# Nanobody Mutations at the Surface of a BrnT Family Toxin

Target, a BrnT family toxin from Pseudomonadota: MEISFDPAKSERNVRERGLPFTMAREFEWDSAVIEEDVRVDYGERRYCAFGYIAVRLFALVFTPRAGKIHVISLRKANSREVKRYAET

Starting binder, a nanobody of 118 residues: QVKLEESGGGLVQAGGSLRLSCAASGSVSTIIEMGWFRQAPGKEREFVADITGDGRATYYADSVKGRFTIYRDNYKNTVYLQMNSLKPEDTAVYYCNALALPGMRQYWGQGTQVTVSS

Here is the predicted structure of the unmutated complex.
Amino acid sequence: MEISFDPAKSERNVRERGLPFTMAREFEWDSAVIEEDVRVDYGERRYCAFGYIAVRLFALVFTPRAGKIHVISLRKANSREVKRYAET
Amino acid sequence: QVKLEESGGGLVQAGGSLRLSCAASGSVSTIIEMGWFRQAPGKEREFVADITGDGRATYYADSVKGRFTIYRDNYKNTVYLQMNSLKPEDTAVYYCNALALPGMRQYWGQGTQVTVSS
Repeated sequence: MEISFDPAKSERNVRERGLPFTMAREFEWDSAVIEEDVRVDYGERRYCAFGYIAVRLFALVFTPRAGKIHVISLRKANSREVKRYAET
Repeated sequence: QVKLEESGGGLVQAGGSLRLSCAASGSVSTIIEMGWFRQAPGKEREFVADITGDGRATYYADSVKGRFTIYRDNYKNTVYLQMNSLKPEDTAVYYCNALALPGMRQYWGQGTQVTVSS
């Protein structure tokens, strides 16, 4: 899956969370649970995907753009989200 | 399953205009993005333009900005590409593409030929 992102946002995410957005290249889409993110209106639709990178569950916020997945945010899933993912 | 059917291709003189159409059928409510790619002989397929499933955001390749406009008709589940100020380098087979949930699956149309003569 090809991705794009704002490099400054990826660098900030490394500083704050230790997670470069390039990790999203290994995101497992076939098993992901995806919901539209309706919490904020940015003038575009955003989606939140819960899915694995290696052995850990992540929350990936993205928008489809130019035939790619434009990564907006990447963080580890919390325990409640892991439980919710397992129930689906 | 999503099916895409392109139309509107043809032969046009440089400086002319053409409108491509892509009609989606099947599981159309699952589509989150539709767009256009093109492939000229001996070249790789390249991105042209796309539009989100709700029509709120559009994106364009630099080579077509200001000349091409993508838009959709929600009643017909149809996406259009208005191509103005056509140049010989726009000559290609144009493919409609859709991205759908679940699984982030891509669907492709059969392609429609656009030929721009000098």

The target may be one domain of a longer protein. The surface considered here combines helix residues Trp29 and Asp30, strand residues Ile34, Tyr47, Phe62, Pro64, Arg65, Lys68 and Ile69, and loop residues Met1, Asp41, Gly43, Glu44, Arg45, Ala66 and Gly67. It mixes greasy and aromatic side chains with both positive and negative charges.

Residues are numbered sequentially along each chain, not by an antibody scheme. All structures and outcomes here are computed: each effect comes from a structure prediction model's view of the interface, and no experiment has confirmed any of them. Whether any of these nanobodies really binds is unknown. The starting binder has no confidently modelled pose, and it serves as the first current lead.

## D50Y/Y59W

Does D50Y/Y59W, a pair of mutations in the binder's CDR2, make this binder stickier to the target?

Prediction: No, less sticky. The current lead stays as it was. Neither the old residues, Asp50 and Tyr59, nor the new ones, Tyr50 and Trp59, have a reliable modelled position, so contacts cannot explain the drop. The two mutations also arrive together, so neither can be singled out.

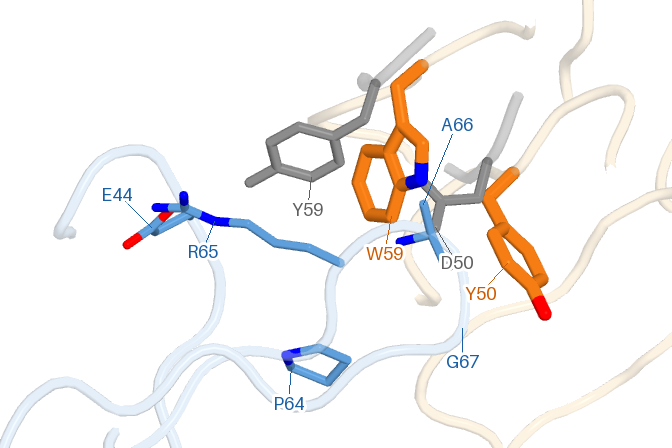
Close-up of Y59W and D50Y, with the old side chains gray, the new ones orange and target residues Glu44, Pro64, Arg65, Ala66 and Gly67 blue. These views use one predicted model apiece and draw its polar contacts as dashes; the text follows the consensus of the predictions, so the two can differ.

## E33A

How should the E33A variant, mutated in the binder's CDR1, be ranked against the current lead in binding the target?

Prediction: Far above it. E33A becomes the current lead. Glu33 had no dependable modelled contacts, whereas Ala33 sits against the target's Pro64. A likely reason is that a small, uncharged side chain suits the nonpolar proline better than a charged one does.

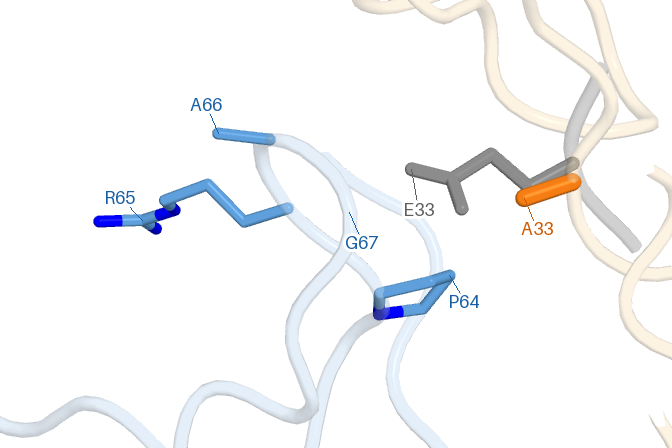
Close-up of E33A with target residues Pro64, Arg65, Ala66 and Gly67.

## L101F/G103S

Suppose L101F/G103S were introduced into the binder's CDR3. What would happen to its binding?

Prediction: It would probably weaken, and the current lead is kept. Phe101 still packs against the target's Ile34 and Tyr47, as Leu101 did, and Ser103 grazes Trp29 and Asp30 just as Gly103 did. The visible difference is nearby: the binder's Met104 no longer packs on Ile69. That lost greasy contact may contribute, though the pair does not show which mutation is responsible.

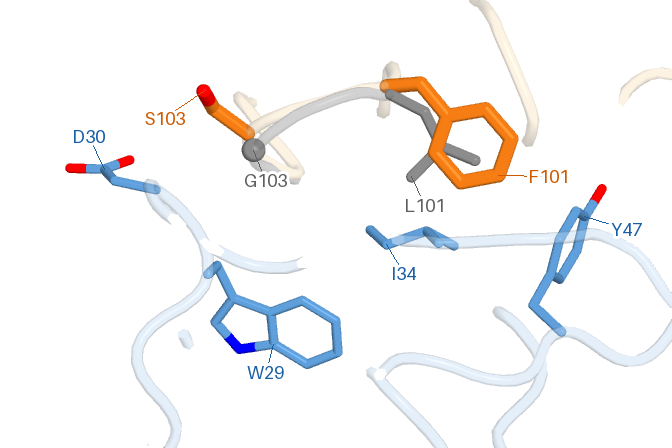
Close-up of L101F and G103S with target residues Trp29, Asp30, Ile34 and Tyr47.

## L101I

Would L101I, a single CDR3 mutation, be a gain or a loss for binding to the target?

Prediction: A gain. L101I is carried forward in the new current lead. Both leucine and isoleucine pack on the target's Ile34 and Tyr47, so the contacts do not explain the improvement. The two side chains are equally greasy but differently branched, and isoleucine's shape may simply fit better here.

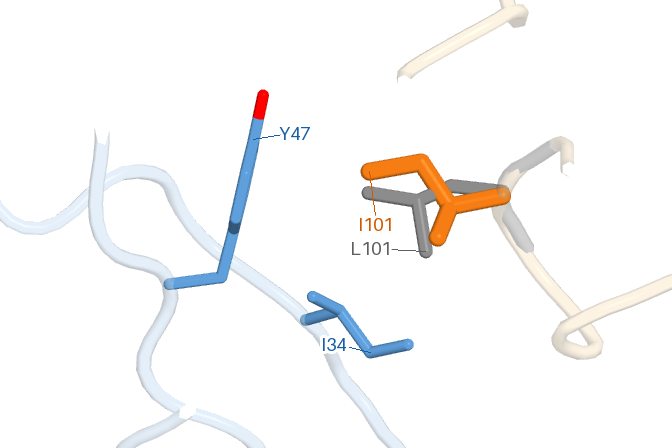
Close-up of L101I with target residues Ile34 and Tyr47.

## D50E/T52S/G103A

True or false: the D50E/T52S/G103A variant, with two mutations in CDR2 and one in CDR3, binds the target less tightly than the current lead does.

Prediction: True, it binds less tightly, so the current lead is unchanged. Asp50 hydrogen-bonds to the target backbone at Ala66 and Gly67 and packs on Ala66. Glu50 keeps all of this and adds packing on Arg65. Ser52 loses Thr52's slight contact with Pro64, while residue 103 grazes Trp29 and Asp30 either way. The smaller serine may cost a little packing, but three mutations together leave the cause open.

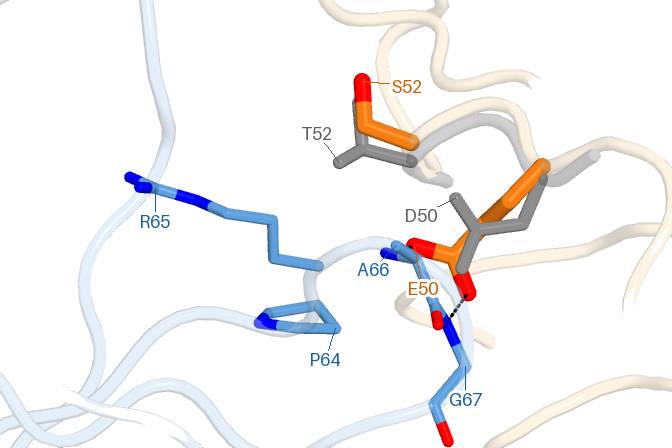
Close-up of D50E and T52S with target residues Pro64, Arg65, Ala66 and Gly67.

## Y59T

Does Y59T, in CDR2, make this binder stickier to the target?

Prediction: No, less sticky. The current lead keeps its tyrosine. Tyr59 hydrogen-bonds to the target's Glu44 and packs on Arg65 and Ala66; Thr59 retains only the packing on Ala66. The likely reason is size: threonine is much smaller and has no aromatic ring to cover this patch.

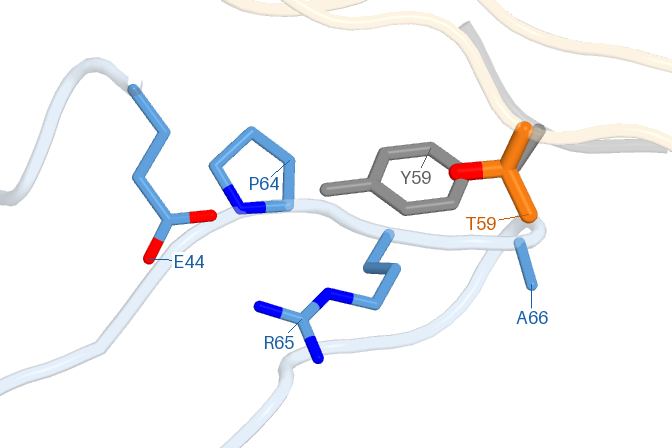
Close-up of Y59T with target residues Glu44, Pro64, Arg65 and Ala66.

## A57N/Q106R

How should the A57N/Q106R variant, with one mutation in CDR2 and one in CDR3, be ranked against the current lead in binding the target?

Prediction: Above it. Both mutations join the current lead. Ala57 had no steady target contact, while Asn57 lightly touches Gly43 and Glu44. Gln106 packed on Met1; Arg106 gives that up but hydrogen-bonds to the backbone of Gly67. The binder's Leu99 also loses its packing on Met1. The new polar contacts may outweigh the lost packing, but the pair does not divide the credit.

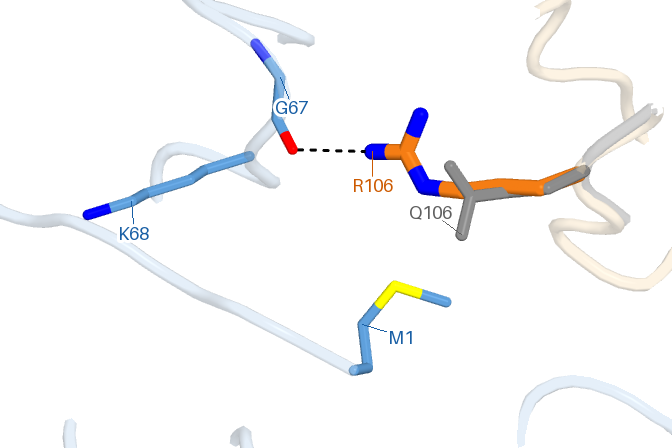
Close-up of Q106R with target residues Met1, Gly67 and Lys68.

## L99I

Suppose L99I were introduced into the binder's CDR3. What would happen to its binding?

Prediction: Probably little change at all, and the current lead stands. Leu99 lightly touches the target's Pro64 and Ile69; Ile99 lightly touches Met1 and Ile69. One weak greasy contact replaces another, which fits a neutral result for two side chains of the same size.

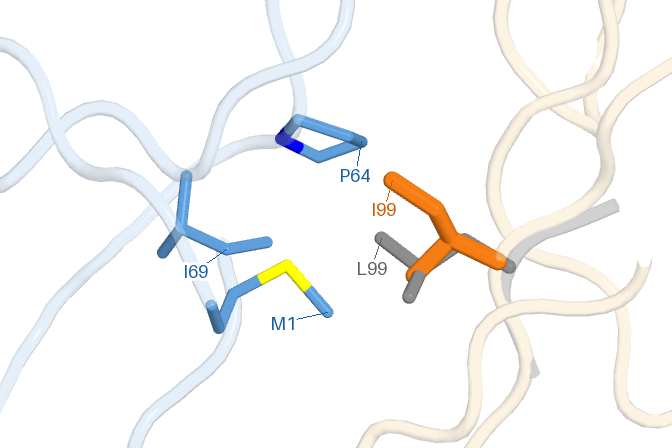
Close-up of L99I with target residues Met1, Pro64 and Ile69.

## I101K/G103M

Would I101K/G103M, both in CDR3, be a gain or a loss for binding to the target?

Prediction: A loss. The current lead keeps Ile101 and Gly103. Lys101 still packs on Ile34 and Tyr47, Met103 now packs on Asp30 where Gly103 only grazed Trp29 and Asp30, and the binder's Asn57 gains a hydrogen bond to the backbone of Gly43. Contacts are added, yet the ranking falls. One plausible cost is placing a charged lysine beside greasy Ile34, although Met103 could share the blame.

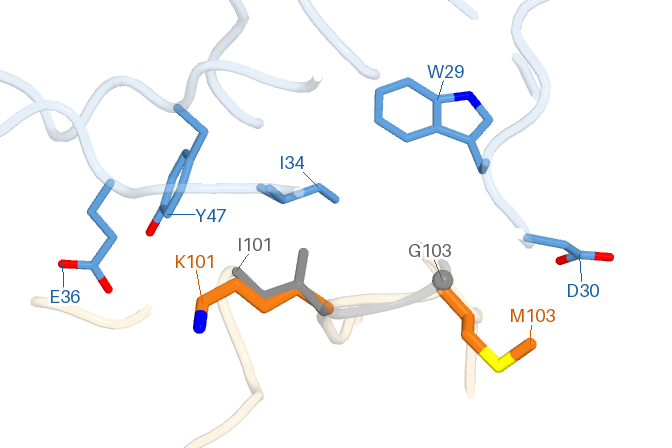
Close-up of I101K and G103M with target residues Trp29, Asp30, Ile34, Glu36 and Tyr47.

## L99I/A100V/M104I

True or false: the L99I/A100V/M104I variant, mutated three times in CDR3, binds the target less tightly than the current lead does.

Prediction: False; binding is roughly equal. The current lead is retained. Leu99 touched Pro64 and Ile69, while Ile99 touches Met1, Gly67 and Ile69. Residue 100 has no steady target contact before or after. Met104 packs on Trp29, Ile34, Phe62 and Ile69, and Ile104 keeps those partners and adds Met1. Elsewhere in the binder, Asn57 gains a hydrogen bond to the Gly43 backbone and Arg106 packs on Met1. These extra contacts bring no predicted benefit, and the contacts do not say why.

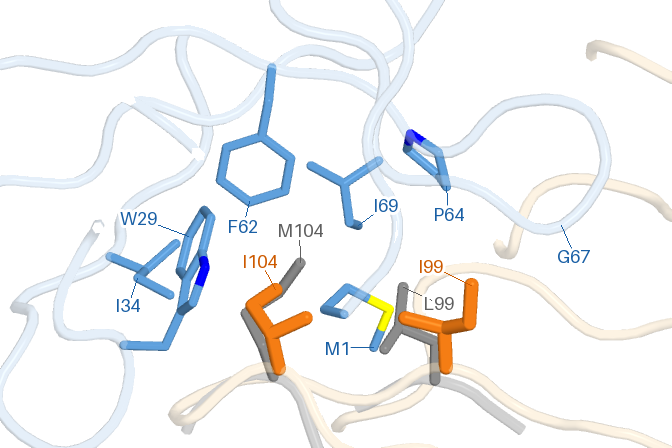
Close-up of M104I and L99I with target residues Met1, Trp29, Ile34, Phe62, Pro64, Gly67 and Ile69.

## D50E/L99M

Does D50E/L99M, one mutation in CDR2 and one in CDR3, make this binder stickier to the target?

Prediction: No, less sticky, and the current lead remains. Glu50 keeps Asp50's packing on Ala66 and its hydrogen bonds to the backbone of Ala66 and Gly67. Met99 packs on Ile69, where Leu99 only brushed Pro64 and Ile69. Nothing in these contacts accounts for the loss. Glutamate's extra length may suit the site less well, but the pairing leaves that unproven.

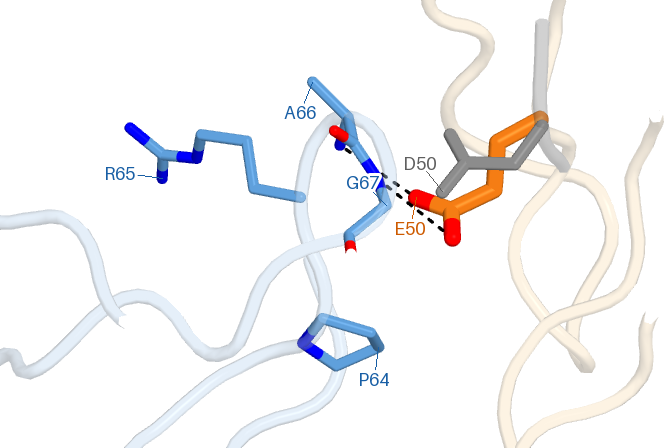
Close-up of D50E with target residues Pro64, Arg65, Ala66 and Gly67.

## A33I/L99F

How should the A33I/L99F variant, with one mutation in CDR1 and one in CDR3, be ranked against the current lead in binding the target?

Prediction: Below it. Ala33 and Leu99 stay in the current lead. Ile33 packs on Pro64 as Ala33 does, Phe99 packs on Met1 and Ile69 instead of lightly touching Pro64 and Ile69, and the binder's Phe37 gains packing on Gly67. More contact does not mean a better ranking here. Both new side chains are larger, and the added bulk may fit poorly, but their effects are not separated.

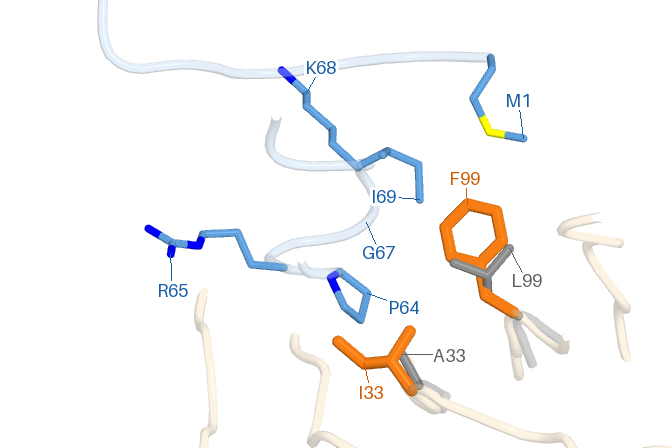
Close-up of L99F and A33I with target residues Met1, Pro64, Arg65, Gly67, Lys68 and Ile69.

## G53S/L99I/A100V

Suppose G53S, in CDR2, and L99I/A100V, in CDR3, were introduced into the binder together. What would happen to its binding?

Prediction: It would likely improve. All three mutations enter the current lead. Gly53 had no steady contact, while Ser53 lightly touches Arg45 and Tyr47. Ile99 touches Met1, Gly67 and Ile69 rather than Pro64 and Ile69, and residue 100 still has no steady contact. Asn57 gains a hydrogen bond to the Gly43 backbone, and Arg106 adds packing on Met1. These small gains may add up, but since L99I alone was neutral and the other two were never tested alone, the credit stays shared.

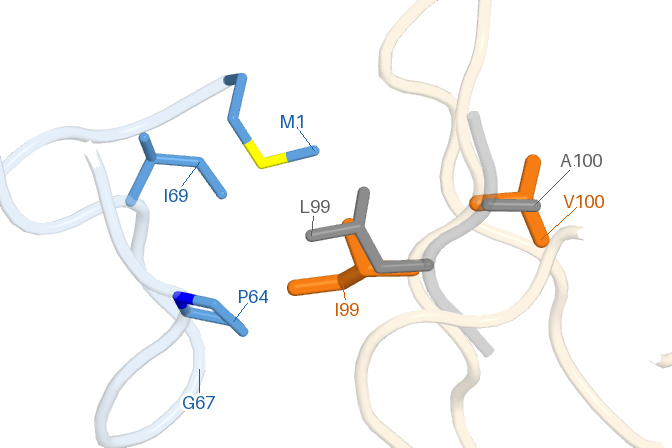
Close-up of L99I and A100V with target residues Met1, Pro64, Gly67 and Ile69.

## G103L

Would G103L, in CDR3, be a gain or a loss for binding to the target?

Prediction: A loss, so Gly103 stays in the current lead. Gly103 grazes Trp29 and Asp30; Leu103 grazes only Asp30. The bulkier, greasy side chain gains no new partner, and it may crowd this spot beside a charged aspartate.

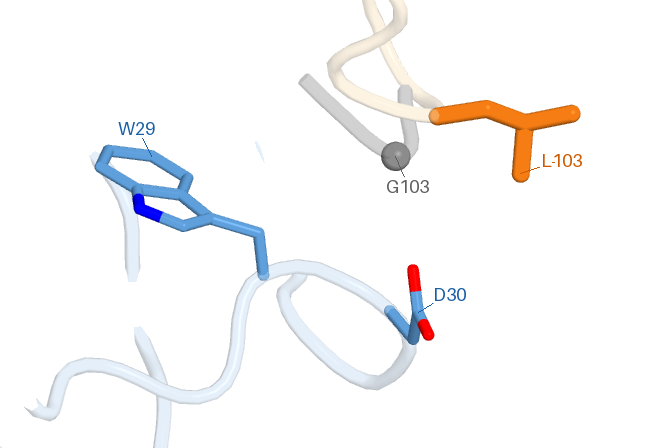
Close-up of G103L with target residues Trp29 and Asp30.

## G103S

True or false: the G103S variant, a single CDR3 mutation, binds the target less tightly than the current lead does.

Prediction: True, it binds less tightly. The current lead is not replaced. Ser103 loses the light contacts with Trp29 and Asp30, although the binder's Met104 gains packing on Ile34. Even a small side chain appears unwelcome here, perhaps because glycine's lack of one allows a closer approach.

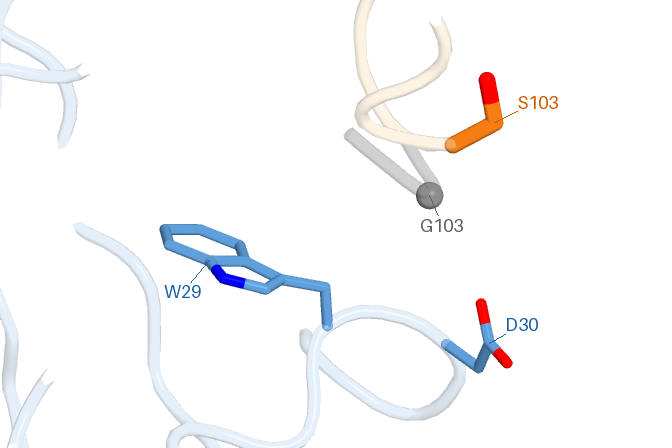
Close-up of G103S with target residues Trp29 and Asp30.

## D50M

Does D50M, in CDR2, make this binder stickier to the target?

Prediction: No, less sticky. The current lead holds on to Asp50. Met50 packs on Pro64, Arg65 and Ala66, a wider spread than Asp50's packing on Ala66, but the hydrogen bonds to the backbone of Ala66 and Gly67 disappear. Methionine's nonpolar side chain cannot replace them, which probably explains the loss.

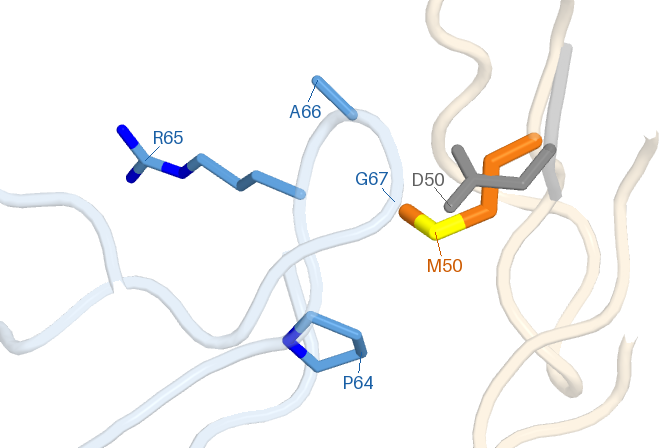
Close-up of D50M with target residues Pro64, Arg65, Ala66 and Gly67.

## R106L

How should the R106L variant, mutated in CDR3, be ranked against the current lead in binding the target?

Prediction: Below it. Arg106 stays in the current lead. It packs on Met1 and hydrogen-bonds to the backbone of Gly67, whereas Leu106 has no steady target contact. Asn57 also loses its hydrogen bond to the Gly43 backbone. Leucine is shorter and nonpolar, so it likely cannot fill arginine's role.

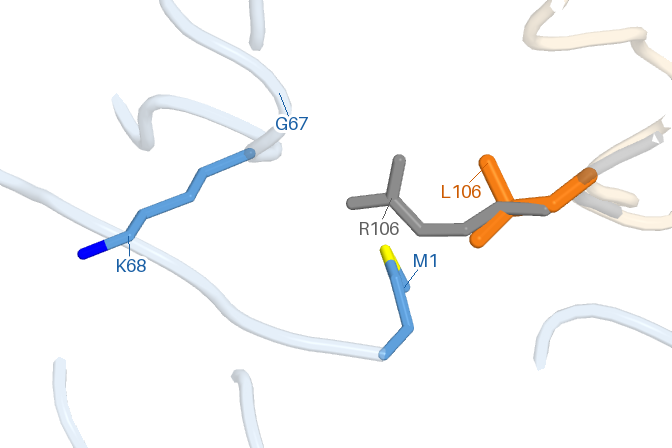
Close-up of R106L with target residues Met1, Gly67 and Lys68.

## V28T

Suppose V28T were introduced into the binder's CDR1. What would happen to its binding?

Prediction: Probably little change at all, and the current lead stays. Neither Val28 nor Thr28 has a steady target contact, which fits a neutral result.

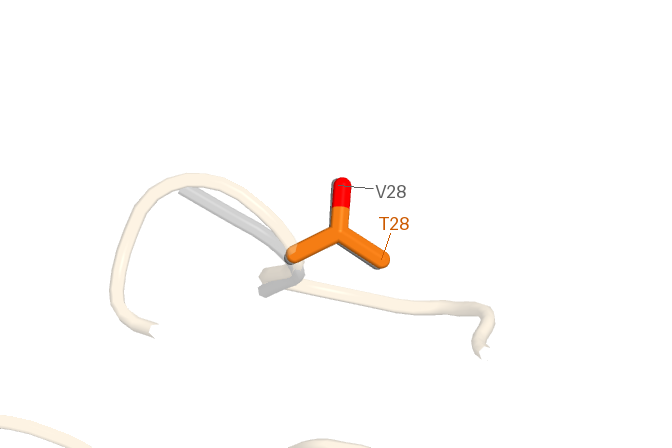
Close-up of V28T, with no target residue close enough to be drawn.

## The overall best design

The best-ranked design carries E33A, L101I, A57N, Q106R, G53S, L99I and A100V. It is predicted to bind far better than the starting binder, and its modelled interface is confident.

Final binder: QVKLEESGGGLVQAGGSLRLSCAASGSVSTIIAMGWFRQAPGKEREFVADITSDGRNTYYADSVKGRFTIYRDNYKNTVYLQMNSLKPEDTAVYYCNAIVIPGMRRYWGQGTQVTVSS

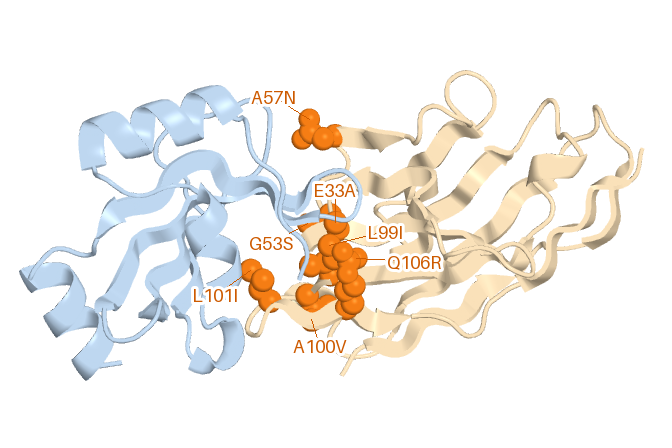
The whole final complex, with the target pale blue, the binder pale orange and the side chains that differ from the start shown as orange spheres.

## What this target wants from a binder

The predictions favor a short acidic side chain at position 50, where Asp50 reaches the backbone of Ala66 and Gly67. Methionine fares worse alone, and glutamate and tyrosine fare worse in combinations. Position 59 favors tyrosine over threonine, with tryptophan tested only in a losing pair.

Position 33 favors small, uncharged alanine against Pro64; glutamate is far worse, and isoleucine appears only in a losing pair. Position 101 favors isoleucine against Ile34 and Tyr47. Leucine ranks lower, and phenylalanine and lysine belong to losing combinations.

Position 103 favors glycine: serine and leucine each lose alone, and alanine and methionine lose in company. Position 106 favors arginine, which joins Met1 to the Gly67 backbone. Position 99 accepts leucine or isoleucine, while the benefits of Asn57, Ser53 and Val100 remain unseparated from their partners.

In the final model, the binder's Asp54 pairs with Arg45 and its Arg56 with Asp41, while Ile32, Phe37, Phe47 and Met104 supply greasy packing. Of these, only Met104 was varied, within a neutral trio. What to avoid, on these predictions, is bulk at position 103, loss of the polar groups at 50 and 106, and the assumption that more contacts mean tighter binding.